A tyrosine on a beta strand is the most distinctive residue of this site, which also offers threonines, two isoleucines and several charged side chains along neighboring strands and loops. The target is a polymer-forming cytoskeletal protein from Pseudomonadota, possibly just one domain of it, and the binder is a nanobody, numbered sequentially along its chain. All structures and outcomes here are computed predictions of the interface, not measurements.

Target: MFRKKTKLAEPTQPRRIASQLEPDVELVGDLSFSGLLQVKGNIYGNVIAPMDSDATLLIEPGATITGEVRAPYIQIKGKVTGDVFATKRIRINVGAIVIGNIHYEEIELDQGAHLAGRLISTKEERITD

Starting binder: EVQLVESGGGQVETGGSLRLSCQASGSIFSKLILAWFRQRPGKEREFVATIITIGGIKTYGSSVKGRFTISRDNAKSTVYLQMNSLKPEDTAVYYCYALQGERPSWGQGTQVTVSS

In silico complex, binder last:
């Protein structure tokens, strides 16, 4: 079976480190990453990348994250329960479910996504430590 | 179809506490993802807290973290929101929310007013 790999448009590096959690993976605890992380399984904890980077989080159909999600680039096709912080760009595809507030600088929202919560532009002030 | 009834709203002074309750019926309570949302005057409805089915894992919106606590009592089919250290900015209509699979249900809301 061959699948077409999706490349993110902004700003693409020649090669990025990729990590994948397969559908049968269940992680309990916080996860840190710095490159491209593809989630097909379930995470119960926070998922955090360096906010001043090109780190990219891909949440695939069937995947779930329950906790805070913080990364520069985020694409959601699965389910997130908790607040989402995308410092550069977020895309929410058809079929995605987000239960939480989404903080974004740029957002692309496909028709048919389910959002329960507030969309908060970071052009307004952010609360930081 | 899940039916949700909130109670426990009212008026309280800054620094005070309130406990909201939401009784769920019409579904298996232990299988629901339960949440609280609020709508402040002139604002869109925003996420406050959720408690999921697996392990009772809880998440909170950033503006209430550390002050609000969500909990559930499966025997009473009830989800609670304990609100401490209340501020005038917490004045809102608070809504109970349940997700059964992909089907959302909302309560009618209960008013919380925090005076200076």
């Amino acid at each position: 079976m061959f699948r077409k790999k999706t490349k993110l448009a902004e700003p693409t590096q020649p090669r990025r480190i990729a990590s994948q959690l397969e559908p049968d993976v269940e992680l309990v605890g916080d996860l840190s990453f710095s490159g491209l992380l593809q989630v097909k399984g379930n995470i119960y904890g926070n998922v955090i990348a360096p906010m001043d980077s090109d780190a990219t989080l891909l949440i695939e159909p069937g995947a779930t994250i329950t906790g805070e999600v913080r990364a520069p680039y985020i694409q959601i096709k699965g389910k997130v329960t908790g607040d989402v912080f995308a410092t550069k760009r977020i895309r929410i595809n058809v079929g995605a479910i987000v239960i939480g507030n989404i903080h974004y600088e740029e957002i692309e929202l496909d028709q048919g996504a389910h959002l329960a919560g507030r969309l908060i532009s970071t052009k307004e002030e952010r609360i930081t430590d | 179809e899940v039916q949700l009834v909130e109670s426990g709203g009212g008026q309280v002074e800054t620094g005070g506490s309130l406990r909201l309750s939401c009784q769920a019926s019409g579904s298996i309570f232990s299988k629901l993802i339960l949440a609280w949302f609020r709508q402040r005057p002139g604002k869109e409805r925003e996420f406050v807290a959720t408690i999921i089915t697996i392990g009772g894992i809880k998440t909170y919106g950033s503006s209430v973290k550390g002050r609000f606590t969500i909990s559930r009592d499966n025997a009473k089919s009830t989800v609670y929101l304990q609100m401490n250290s209340l501020k005038p900015e917490d004045t809102a209509v608070y809504y109970c929310y349940a997700l059964q699979g992909e089907r959302p249900s909302w309560g009618q809301g209960t008013q919380v007013t925090v005076s200076s």

In the starting model, the binder's CDR2 lies against target Tyr44, Thr66 and Thr81, while CDR3 reaches target Ile97, Ile99 and His114. The framework also takes part, with Phe37 and Phe47 resting on target Ile99.

## Trial 1: T50Y/I57F/P104S

The binder's Thr50 and Ile57, in CDR2, pack against target Thr81 and Tyr44 respectively, and Pro104 in CDR3 rests on target His114. With all three replaced, the predicted effect on binding is impairment. The variant has no reliable pose, so its contacts are unknown. Two new aromatic rings may crowd CDR2, but no single change can be blamed.

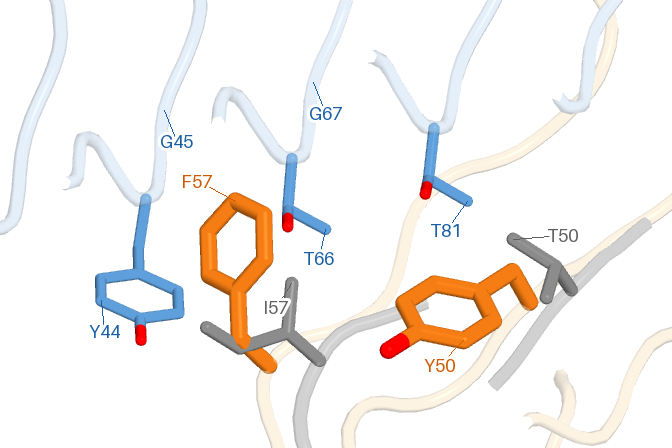
I57F and T50Y near target Tyr44, Thr66 and Thr81, with old side chains in gray, new ones in orange and target residues in blue. Dashes in these pictures mark polar contacts in a single prediction; the discussion ignores those that don't recur across predictions.

## Trial 2: T59H

The binder's Thr59, in CDR2, only grazes target Thr66, Gly67, Thr81 and Gly82. T59H is predicted to strongly disfavor binding, and no dependable pose emerges. Glycines let a partner come close to the backbone, so this spot may suit threonine's compact, branched shape better than a ring.

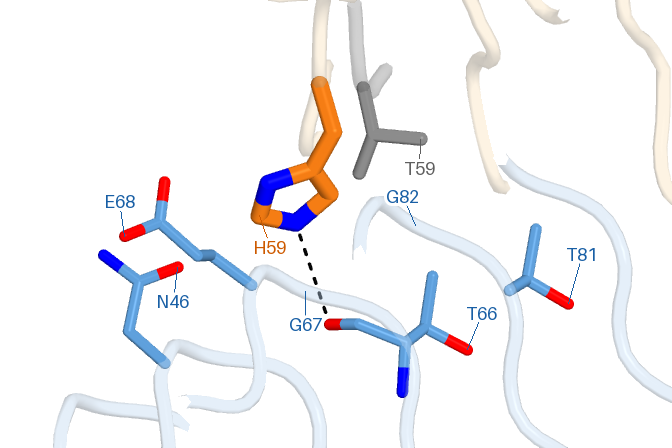
T59H beside target Thr66, Gly67, Thr81 and Gly82.

## Trial 3: T59N/P104Y

Asparagine replaces the binder's Thr59 at the same threonine and glycine patch, and tyrosine replaces Pro104, which lies on target His114. Predicted affinity falls sharply, and the model cannot place the binder with confidence. Asparagine is polar like threonine but differently shaped, though the bulky tyrosine could equally be responsible.

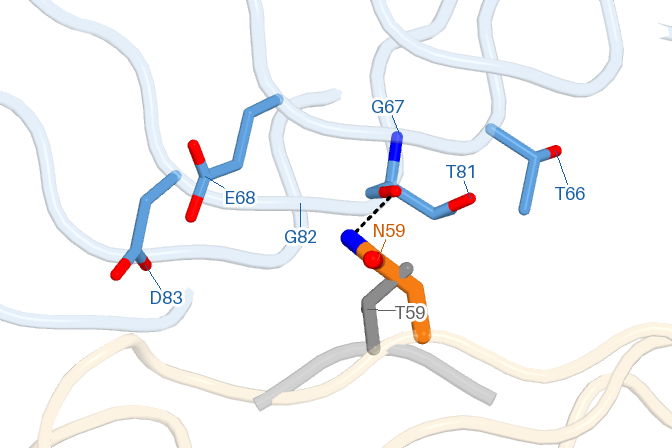
T59N beside target Thr66, Gly67, Thr81 and Gly82.

## Trial 4: T50N/I54F/T59S

All three changes fall in CDR2, where Thr50 packs on target Thr81, Ile54 brushes target Tyr44, and Thr59 skims the patch around target Gly67. The combination greatly impairs predicted binding and leaves the pose uncertain. Serine is smaller than threonine, so crowding at position 59 is an unlikely cause here. Losing the threonines' methyl groups could matter, as could the added phenylalanine.

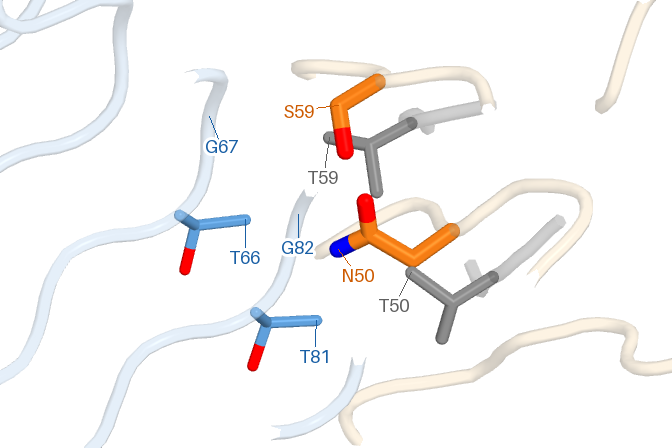
T59S and T50N near target Thr66, Gly67, Thr81 and Gly82.

## Trial 5: T50L/Y97L

Leucine replaces both the binder's Thr50, against target Thr81, and its CDR3 Tyr97, which packs on target Ile99 and Ala116 and hydrogen-bonds to His114. The binder is expected to bind much less tightly, with no trustworthy pose. Both changes remove a hydroxyl, and the second also removes a flat ring. Hydrophobic character alone may be insufficient at one or both positions.

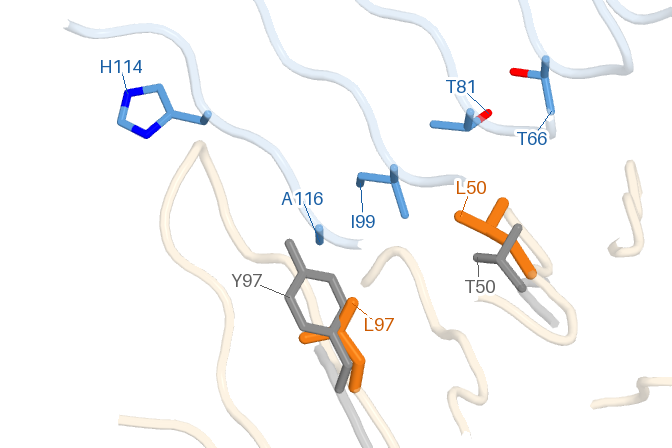
T50L and Y97L with target Thr81, Ile99, His114 and Ala116.

## Trial 6: I57L/Y97W

The binder's Ile57, on target Tyr44, becomes its isomer leucine, and Tyr97, on target Ile99, Ala116 and His114, becomes tryptophan. As modeled, the pair appears to impair binding severely, and the pose is unresolved. Each change keeps the chemical class, which suggests that exact shape or the tyrosine hydroxyl matters.

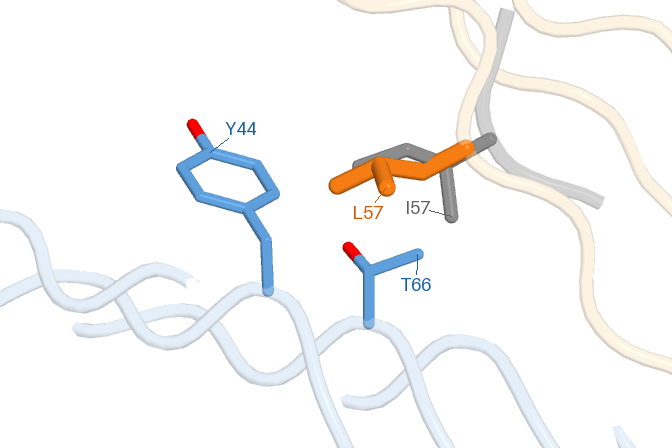
I57L beside target Tyr44 and Thr66.

## Trial 7: G55K

The binder's Gly55, in CDR2, has no steady contact with the target. When it becomes lysine, the predicted result is enhanced binding. Lys55 forms a salt bridge with target Glu26 and packs on Tyr44, while binder Ile52 loses its contact with that ring. Lysine probably suits the spot because its hydrocarbon stem can lie along the tyrosine while its charged tip reaches the glutamate. This design becomes the running best.

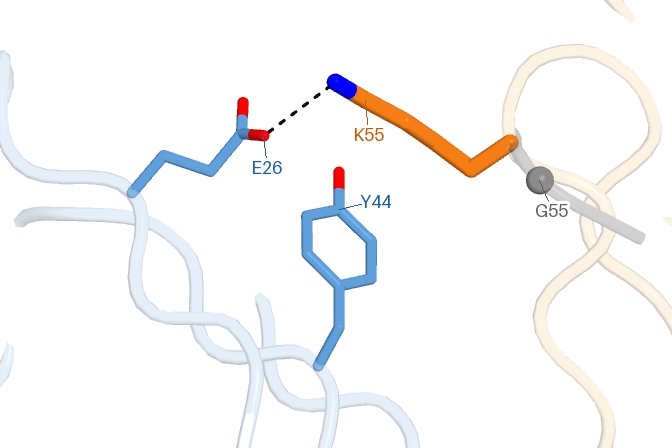
G55K with target Glu26 and Tyr44.

## Trial 8: T59W

In the running best, the binder's Thr59 packs on target Thr81. Tryptophan here is predicted to weigh heavily against binding, and no credible pose is found. As with histidine, the likely explanation is a close fit around threonine that a ring cannot reproduce.

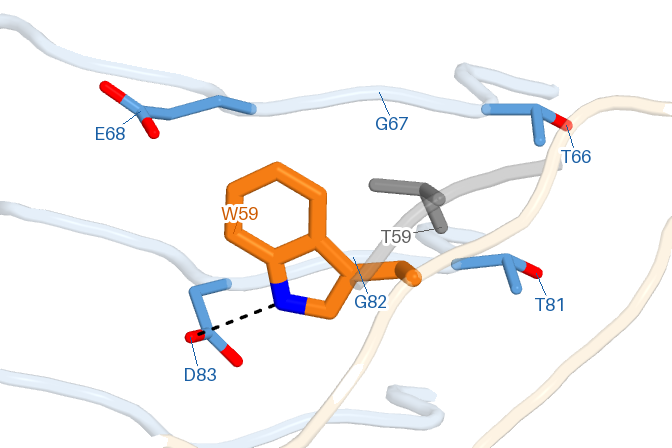
T59W near target Thr66, Gly67, Thr81 and Gly82.

## Trial 9: I57K/T59H

The binder's Ile57 rests on target Tyr44, and Thr59 on target Thr81. With lysine and histidine in their places, affinity will probably drop steeply. The model settles on no firm pose. T59H was already very unfavorable alone in the starting binder, so little can be inferred about lysine at 57.

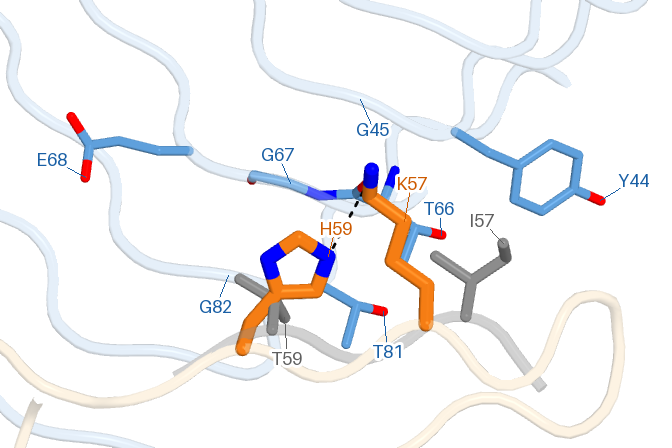
T59H and I57K near target Tyr44, Thr66 and Thr81.

## Trial 10: I57F/T59L/Y97M

These changes replace the binder's Ile57 on target Tyr44, Thr59 on target Thr81, and Tyr97 on target Ile99 and Ala116. Together they do major harm to predicted binding, leaving no reliable pose. All three new side chains are hydrophobic, but they may lack the shapes these surfaces need, and their effects cannot be separated.

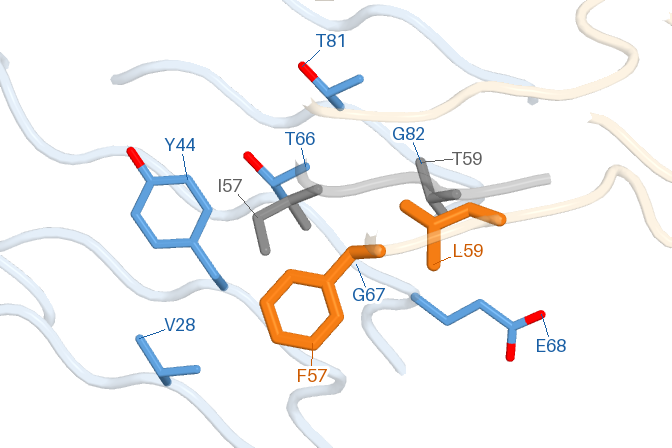
T59L and I57F near target Tyr44, Thr66 and Thr81.

## Trial 11: K55F

The binder's Lys55 pairs with target Glu26 and lies along Tyr44. With phenylalanine there, the binder is expected to bind far less tightly, and its placement becomes uncertain. A ring might stack on the tyrosine, but it cannot pair with the glutamate. Glycine also lacked that salt bridge yet held a pose, so rigid, nonpolar bulk may carry its own cost.

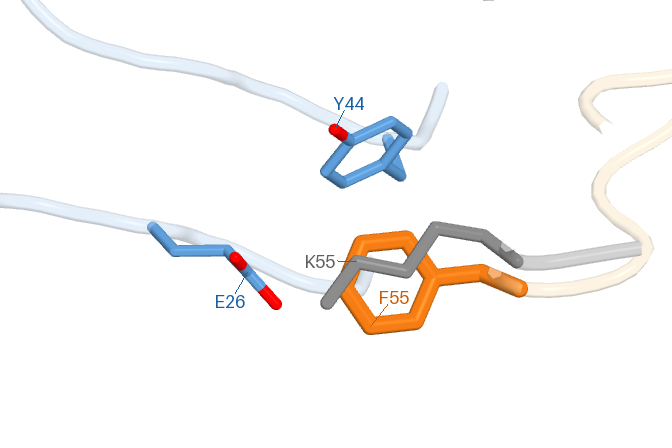
K55F, laid onto the earlier design's pose, with target Glu26 and Tyr44.

## Trial 12: I33L/P104S

The binder's Ile33, in CDR1, packs on target Lys79 and Ile99, while Pro104 has no steady contact in the running best. The modeled pair appears to enhance binding. Leu33 only brushes target Lys79 and Thr81, and Ser104 hydrogen-bonds to target His114. Binder Lys43 also comes near the like charge of target Arg118. The new hydrogen bond may help, but this trial cannot divide the credit. Both changes join Lys55 in the running best.

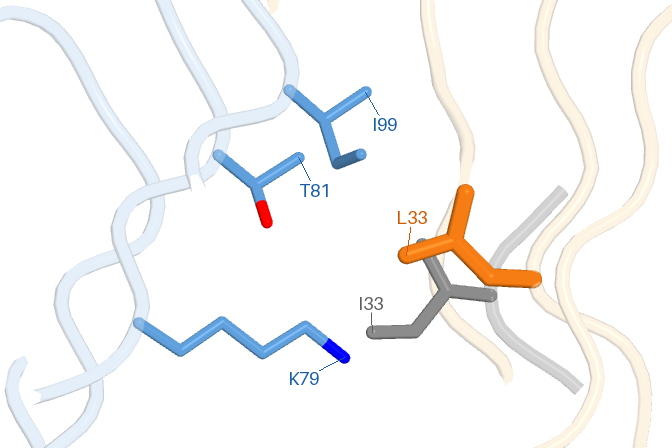
I33L with target Lys79, Thr81 and Ile99.

## Trial 13: I52M/L99S

The binder's Ile52, in CDR2, now packs on target Tyr44 and Thr66, and its CDR3 Leu99 lightly touches target Ile97, Ile99 and His114. The predicted consequence of changing both is a large impairment, without a dependable pose. Flexible methionine may fit less snugly than isoleucine, or serine may leave the target's isoleucines poorly covered.

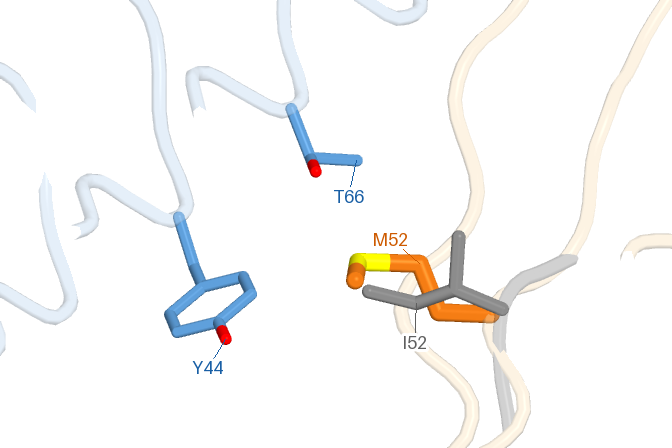
I52M, laid onto the earlier design's pose, with target Tyr44 and Thr66.

## Trial 14: L33I

The binder's Leu33, which grazes target Lys79 and Thr81, returns to isoleucine while Ser104 stays. This is predicted to disfavor binding. Ile33 packs on target Lys79 and binder Lys43 is no longer close to target Arg118, but binder Tyr97 loses its hydrogen bond to target His114. The reversal isolates a preference for leucine in this background, perhaps because its shape lets the rest of the interface seat better.

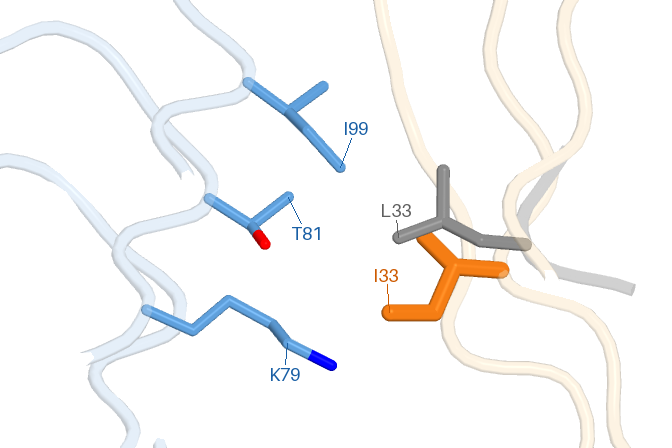
L33I with target Lys79, Thr81 and Ile99.

## Trial 15: L32P/T53W/I54N

The binder's Leu32 in CDR1 and Thr53 and Ile54 in CDR2 have no steady target contacts in the running best. With these three changes, affinity will probably increase. Asn54 just brushes target Tyr44, and Pro32 and Trp53 make no lasting contact, so the contacts do not explain the gain. An effect on loop shape is possible. All three are carried forward.

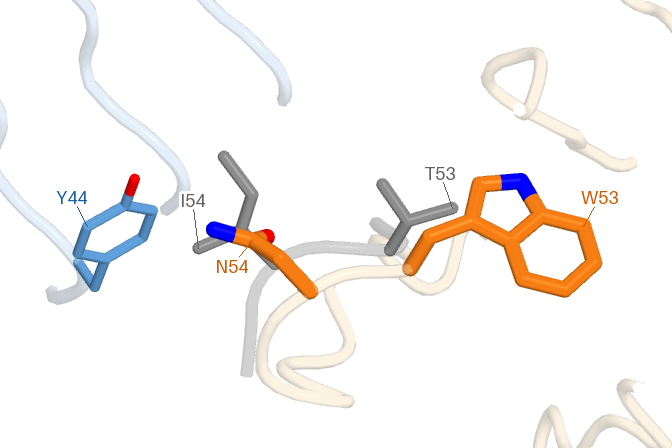
I54N and T53W near target Tyr44.

## What this target wants

The best design overall carries L32P/I33L/T53W/I54N/G55K/P104S. It has a confidently modeled interface and is predicted to bind far better than the start.

Final binder: EVQLVESGGGQVETGGSLRLSCQASGSIFSKPLLAWFRQRPGKEREFVATIIWNKGIKTYGSSVKGRFTISRDNAKSTVYLQMNSLKPEDTAVYYCYALQGERSSWGQGTQVTVSS

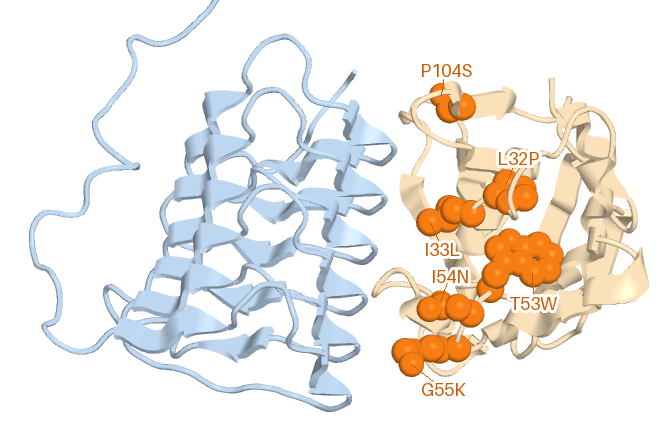
The whole final complex, with the target in pale blue, the binder in pale orange and side chains that differ from the start as orange spheres.

Around target Tyr44, the predictions favor branched hydrophobic side chains at binder positions 52 and 57, with lysine at 55 to reach Glu26. Near target Thr81, they favor keeping the compact Thr50 and Thr59. Target Ile99 is covered by binder aromatics Phe37, Phe47 and Tyr97, the last also hydrogen-bonding to His114. Support for positions 50, 52, 57 and 97 comes only from combined changes.

The framework, which no trial alters, adds salt bridges from binder Glu46 to target Arg118 and from binder Lys65 to target Glu68. It also makes backbone hydrogen bonds to target Asp83 and Asn101. Binder Arg40 and Lys43 remain near the like charge of Arg118, at an untested cost.

The predictions also favor leucine over isoleucine at binder position 33. Pro32, Trp53, Asn54 and Ser104 are supported only as parts of groups, and the Ser104 hydrogen bond is not among the final model's steady contacts. The clearest things to avoid are histidine or tryptophan at 59 and phenylalanine at 55. More broadly, the predictions favor preserving the existing close fit and making changes at its margins.